Edits to a minibinder against the Sodalis Rho-binding antiterminator

The target was the Rho-binding antiterminator from Sodalis.

Target sequence: MTMNEEYQPINCDDYDNLELACTRHWVLNLTLRNGETVTGAAREMLSRKRVEYLVIEQAGVSQDIRLDHIASFTHPELGTVVVSAE

Starting binder sequence: SKAFVEASKEQARRLLQKARDIEREDDPEEAEFQTEKLLKRFRRLAGVIIREASEERLRNIARILRERADGIGGNIAALRDLIIALINALQ

Predicted starting complex, target first:
Amino acid sequence: MTMNEEYQPINCDDYDNLELACTRHWVLNLTLRNGETVTGAAREMLSRKRVEYLVIEQAGVSQDIRLDHIASFTHPELGTVVVSAE
Amino acid sequence: SKAFVEASKEQARRLLQKARDIEREDDPEEAEFQTEKLLKRFRRLAGVIIREASEERLRNIARILRERADGIGGNIAALRDLIIALINALQ
Repeated sequence: MTMNEEYQPINCDDYDNLELACTRHWVLNLTLRNGETVTGAAREMLSRKRVEYLVIEQAGVSQDIRLDHIASFTHPELGTVVVSAE
Repeated sequence: SKAFVEASKEQARRLLQKARDIEREDDPEEAEFQTEKLLKRFRRLAGVIIREASEERLRNIARILRERADGIGGNIAALRDLIIALINALQ
């Protein structure tokens, strides 16, 4: 998997769990592939120029996170989901 | 079981909402990309129903719809109609 500009779609089940999190307005703990962690409310899934993003909101501030930069995400209803490529 | 059918129906409804969102996408390259992604998600859900539904009728319908999905290419309206057909079968 490349971490440069070329986006690699994620596994469909992992995508579906992120979309469910957005539908249910869950707060997720994300671990990114660079080791950083992000905690925030899952708001929506975006696609732009064939790159897919999760919009996370924390304290009223939103950020768009490329799906292929997410190593894992955690919520009590899901446990920890390790993100794999398509 | 009834829980499996309800979960499958909820998943199919999320696919339907996404299909309608794609129909409103103004950028044709984005619409095509998102249609291809949605088609994979639809085929995966149909595959789960084929393998795991207890009712043979549901398995057979899912098999037929997955086969039809192979022929639609990037046609979002056709995919939407397949998703609607799956939802109706899960009623």

All structures and changes in binding described here were computed, not measured in the lab.

Step 1 made E10→I + K18→Q in the binder's first helix, and the pair was predicted to be very damaging. Binder E10 had formed a salt bridge with target R24, while K18 only grazed target Y15. The variant could not be placed reliably on the target. Isoleucine cannot replace a charge pair, but either edit could have caused the loss. The starting design remained the parent sequence, meaning the best design so far, on which each new edit was made.

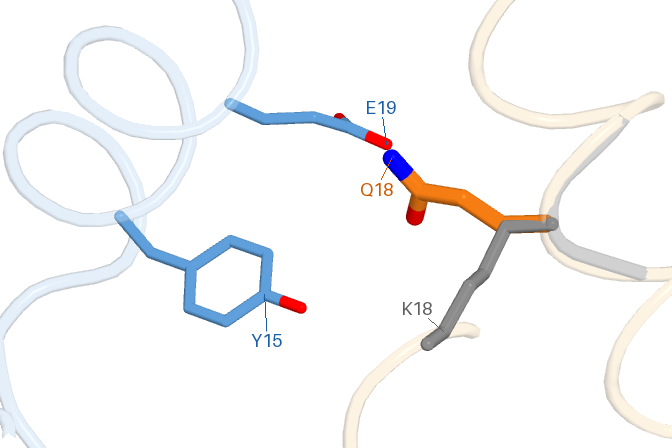
K18→Q is overlaid on the parent's pose near target Y15 and E19, with the old side chain gray, the new one orange and target residues blue. Only one of the repeated predictions is pictured each time, with dashes for its possible hydrogen bonds; the description keeps to bonds found in a majority of the models.

Step 2, Q34→D + R41→K in the second helix, gave a large predicted loss. Binder Q34 had rested against target S47, and R41 had lain on target Y15 while pairing with D16. No dependable complex emerged. Lysine keeps arginine's charge but lacks its flat, hydrogen-bonding end, and aspartate brings negative charge toward an already acidic target, so both edits were plausible causes.

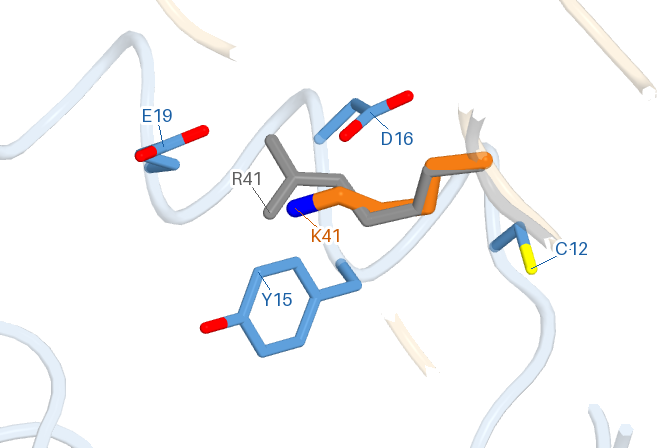
R41→K is set on the parent's pose beside target C12, Y15, D16 and E19.

In step 3, F33→I made the modelled interaction much weaker. The phenylalanine, on the binder's second helix, had packed against target R50 and E52, and with isoleucine the binding position became uncertain. A flat ring can lie along the carbon stems of charged side chains, which a shorter, branched group may cover poorly.

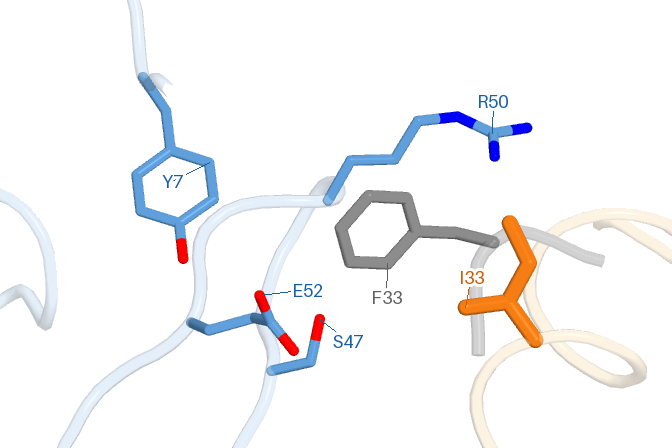
F33→I is shown among target Y7, S47, R50 and E52.

Step 4 combined Q34→Y + R44→N and was predicted to be highly damaging. Binder Q34 had touched target S47, and R44, farther along the second helix, had formed a salt bridge with target D13. The variant had no trustworthy placement, so crowding by the tyrosine could not be told apart from loss of the charge pair.

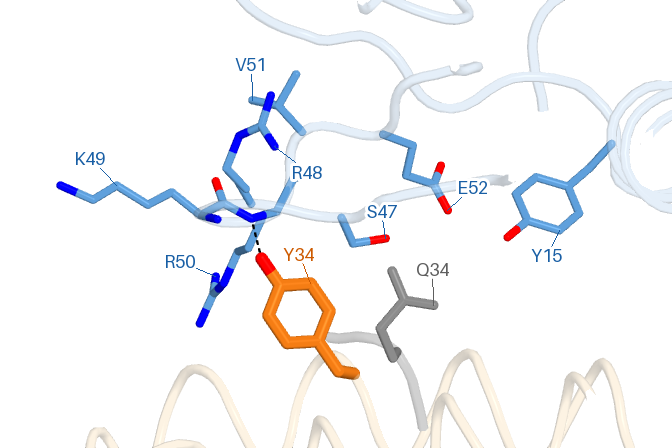
Q34→Y appears with target Y15 and the stretch from S47 to E52.

Step 5, Q11→L in the first helix, gave a large predicted gain. The glutamine had hardly reached target D16, whereas leucine packed against it. Although aspartate is charged, its base and the surrounding helix offer surface for a nonpolar group, so a closer fit was a likely explanation. L11 was carried forward in the parent sequence.

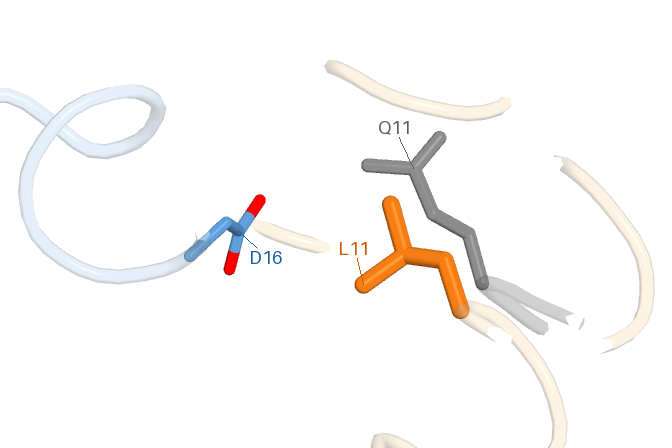
Q11→L is shown next to target D16.

In step 6, E30→Q made the modelled interaction weaker. Binder E30, on the second helix, had hydrogen-bonded to target S47 and the loop backbone at K49 and R50, and had leaned on S47 and R48. Glutamine kept all of this and added a bond to the S47 backbone, while binder E36 gained a salt bridge with target R50. The contacts did not explain the loss, and the edit was dropped.

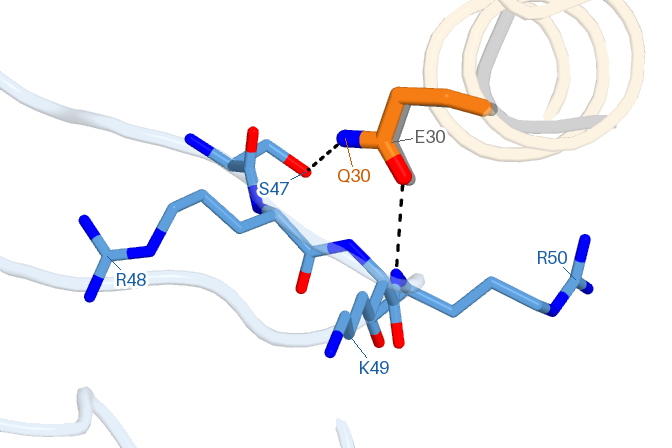
E30→Q faces target S47, R48, K49 and R50.

Step 7 tried R14→K, which was predicted to be severely damaging. From the first helix, the arginine had hydrogen-bonded to the backbone of target D16, lain across E19, L20 and T23, and formed a salt bridge with E19. The lysine variant found no convincing position. Positive charge alone was apparently insufficient, perhaps because arginine's reach and branched end serve several neighbors at once.

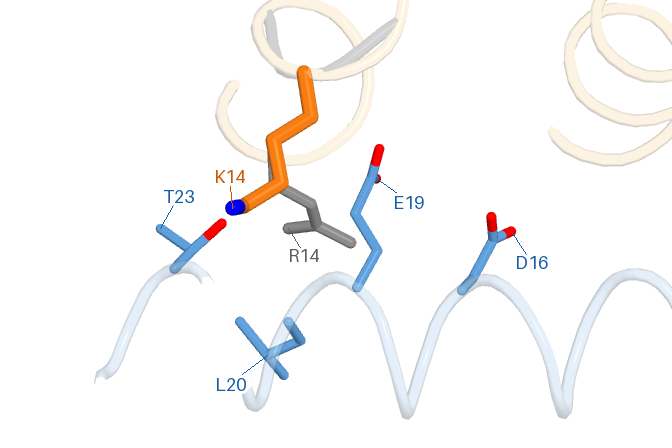
R14→K is superimposed on the parent's pose by target D16, E19, L20 and T23.

With step 8, K37→L in the second helix, the modelled interaction got much stronger. Leucine kept the lysine's packing against target P9 and E52 but gave up its salt bridges with E52 and E86. Elsewhere, binder A7 came to rest on target L20, and binder E10 on L20 and T23. Binder R14 left target L20, and binder R41 lost its salt bridges with target D16 and E19. A nonpolar side chain beside the proline may have let the binder settle differently, with packing worth more than the lost charge pairs. L37 joined L11 in the parent sequence.

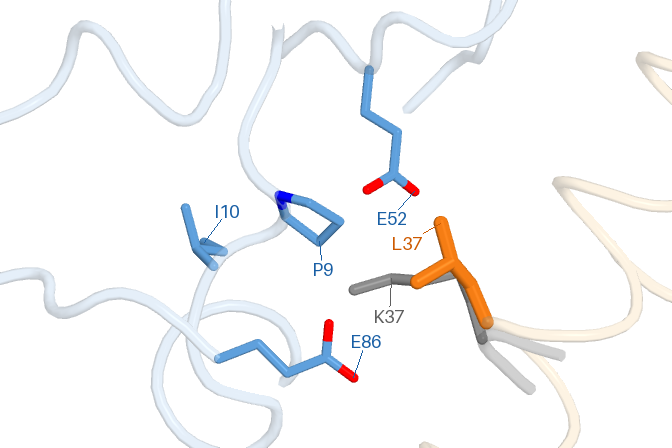
K37→L is drawn with target P9, I10, E52 and E86.

Step 9, A7→S + L11→V, brought a large predicted loss. Binder A7 had touched target L20, and L11 had covered both D16 and L20, but neither replacement held a stable contact. Binder E10 also came off target L20 and T23, and binder R14 lost a salt bridge with target E44, although R41 regained its bridges to target D16 and E19. The polar serine, the shorter valine or both probably loosened the packing around L20.

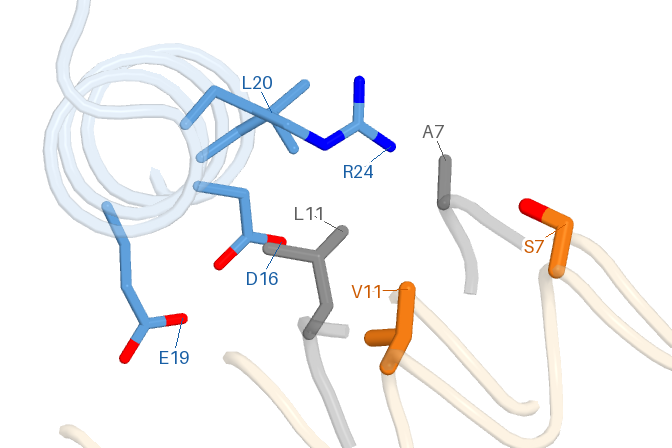
A7→S + L11→V are shown opposite target D16, E19, L20 and R24.

Step 10 made F33→M and was predicted to be very damaging. In the parent sequence the ring lay against target Y7 and R50, and with methionine no reliable complex was obtained. Since a flexible nonpolar side chain had now fared poorly as well as a branched one, the site seemed to favor a broad aromatic face.

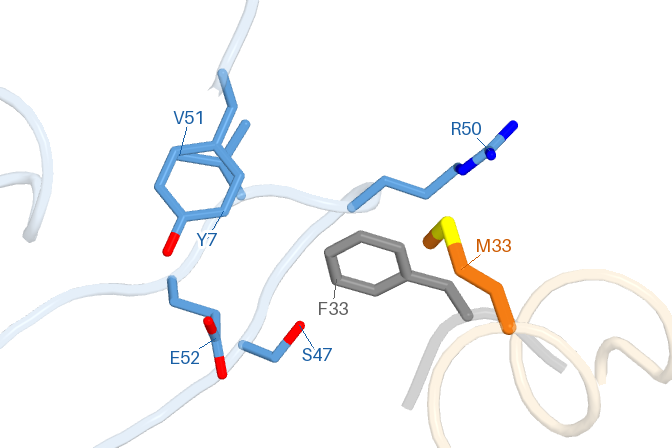
F33→M is laid over the parent's pose near target Y7, S47, R50, V51 and E52.

In step 11, R14→Y left the modelled interaction far weaker. The arginine had by now been packing against target E19 and forming salt bridges with both E19 and E44. The tyrosine variant could not be positioned with confidence. Taken with the lysine result, this suggested that the site needed arginine's charge and shape together.

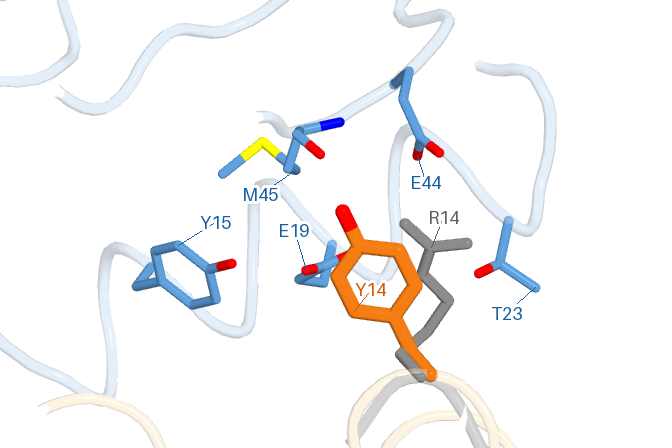
R14→Y is placed on the parent's pose among target Y15, E19, T23, E44 and M45.

Step 12, L37→G, was a predicted loss. Glycine has no side chain to meet target P9 and E52, and those contacts vanished, as did the packing of binder A7 and E10 around target L20. Binder R14 returned to target D16 and L20, and binder E30 leaned on target S47. This partial reversal of step 8 implied that leucine's own bulk mattered, beyond the removal of lysine, though glycine may also have loosened the helix.

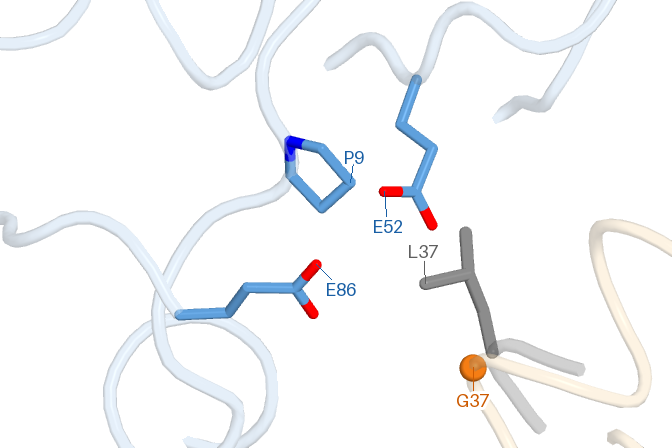
L37→G is shown beside target P9, E52 and E86.

Step 13 introduced K18→T, which was predicted to be strongly damaging. Binder K18 had made little contact in the starting design, but in this parent sequence it formed a salt bridge with target E19 and a hydrogen bond to the backbone of M45. The variant had no well-defined binding position. Short, uncharged threonine probably could replace neither interaction.

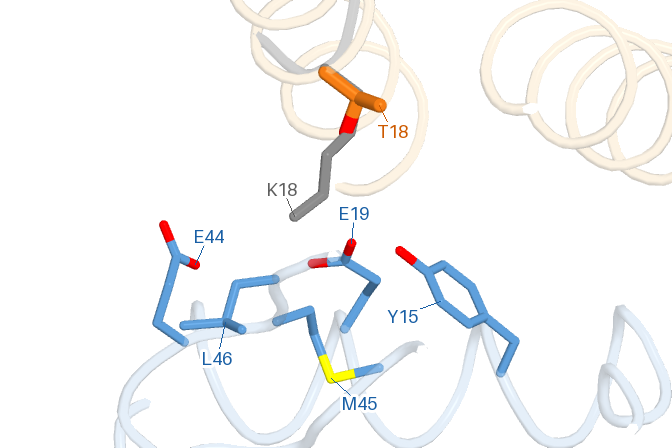
K18→T is overlaid on the parent's pose near target E19, E44 and M45.

Step 14, I84→E, was predicted to be tolerated, with essentially no change. This position lay on the binder's fourth helix, and neither side chain made a lasting contact with the target, which probably explained why so sharp a chemical change mattered so little. The edit was not retained.

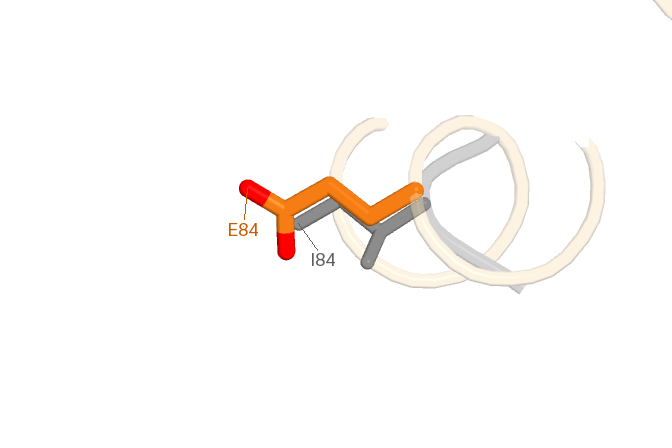
I84→E is shown with no target residue near enough to draw.

Step 15 tested K18→L and gave a large predicted loss. Leucine offers a nonpolar surface like lysine's stem but lacks the amino group that had engaged target E19 and the M45 backbone. The variant's placement was unreliable, pointing to the charged tip as the useful part of the lysine.

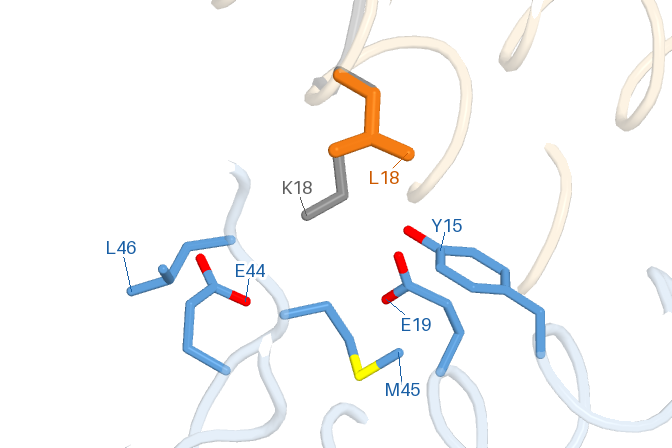
K18→L is set on the parent's pose beside target Y15, E19, E44 and M45.

In step 16, L11→A made the modelled interaction much weaker. Alanine lost the leucine's contacts with target D16 and L20, and binder A7 and E10 lost their neighboring packing. Binder R41 again recovered salt bridges with target D16 and E19 without making up the difference. Glutamine, valine and alanine together suggested that position 11 needed both nonpolar character and sufficient reach.

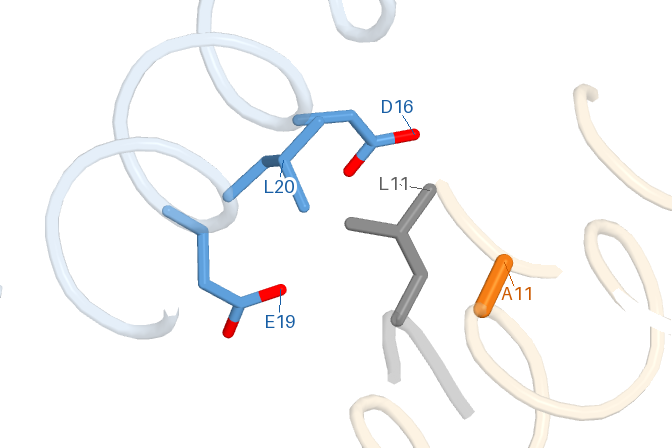
L11→A appears with target D16, E19 and L20.

Step 17, K18→F, was predicted to be very damaging. A phenyl ring cannot reproduce the lysine's bonds to target E19 and M45, and no credible complex was found. Small polar, aliphatic and aromatic replacements had all lost heavily, consistent with a need for a long, positively charged side chain.

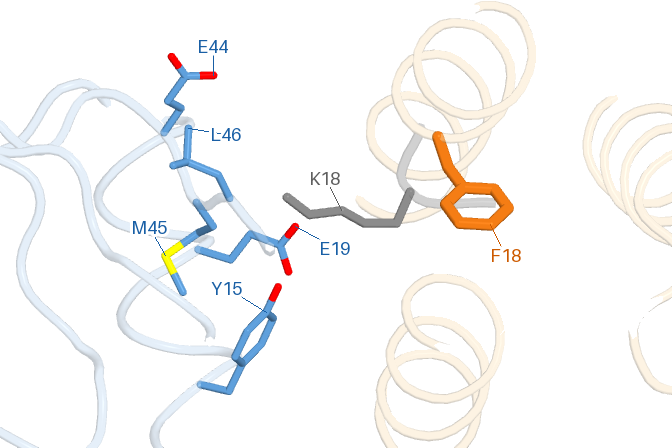
K18→F is drawn among target Y15, E19, E44, M45 and L46.

Step 18 combined E30→Q + R44→N and was predicted to be advantageous. Binder Q30 kept the hydrogen bonds to target S47 and the K49 and R50 backbone, adding one to the S47 backbone and packing against R48. Binder N44 stayed against target C12 and replaced the salt bridge to D13 with a hydrogen bond, while binder E29 gained a salt bridge with target R50. Each edit had appeared in a losing variant, but neither was tried alone on this parent sequence, so the gain could be assigned only to the pair. Both were carried forward.

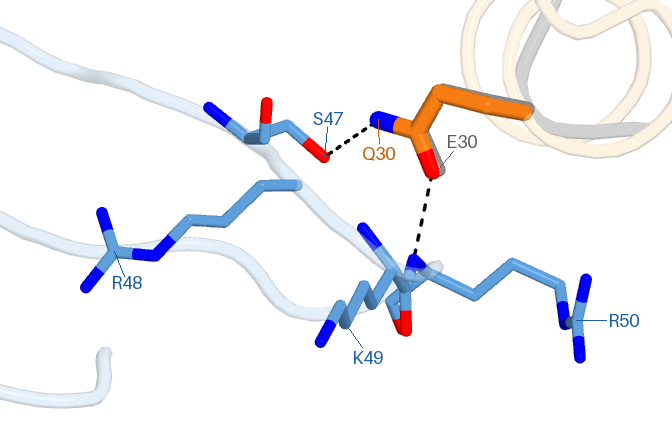
E30→Q is shown against target S47, R48, K49 and R50.

Step 19, L11→H + Q30→E, gave a large predicted loss. Binder H11 touched and hydrogen-bonded to target D16 but no longer met L20, and binder A7 and E10 lost their packing there too. Binder E30 lacked glutamine's bond to the target S47 backbone. The losses around L20 echoed the other replacements of L11, although the two edits could not be separated. The parent sequence was kept.

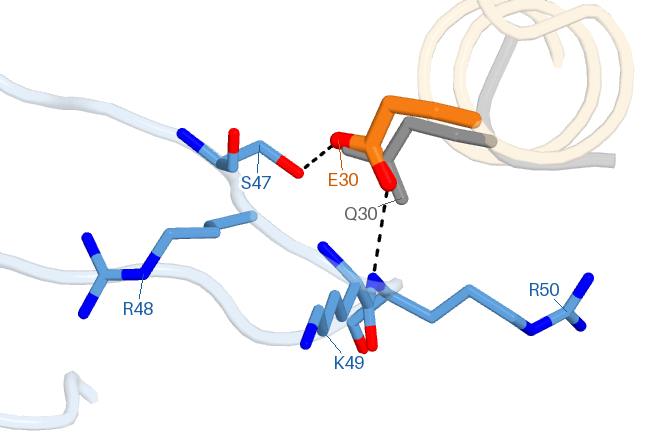
Q30→E is shown alongside target S47, R48, K49 and R50.

The best design overall came from step 18 and carried Q11→L + E30→Q + K37→L + R44→N. Its interface was confidently predicted, and its modelled interaction was much stronger than that of the starting design.

Final binder sequence: SKAFVEASKELARRLLQKARDIEREDDPEQAEFQTELLLKRFRNLAGVIIREASEERLRNIARILRERADGIGGNIAALRDLIIALINALQ

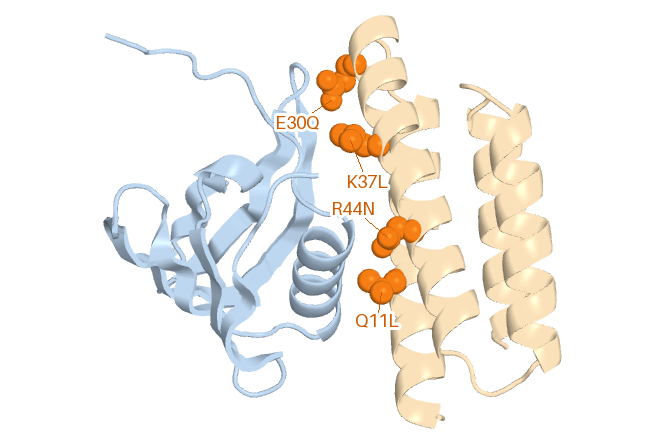
The whole final complex is shown with the target pale blue, the binder pale orange and the side chains that differ from the start as orange spheres.

The predictions favored a binder that met this target with two helices. On the first, leucine at 11 covered target D16 and L20, supported by binder A7 and by E10, which also paired with target R24. Arginine at 14 and lysine at 18 supplied long, positive side chains for target E19 and E44. On the second helix, the predictions favored phenylalanine at 33 against target Y7, R50 and E52, and leucine at 37 against target P9. Glutamine at 30 and asparagine at 44 were favored as a pair, hydrogen-bonding to the target's S47 to R50 stretch and to D13, respectively. Binder E29, K40 and R41 added salt bridges to target R50, E86 and E52, though none was tested alone.

The predictions argued against short or polar side chains at 11, replacing the ring at 33, lysine or glycine at 37, uncharged residues at 18, and even a conservative lysine at 14. They also gave little reason to pursue extra salt bridges at the expense of close packing around target L20 and P9.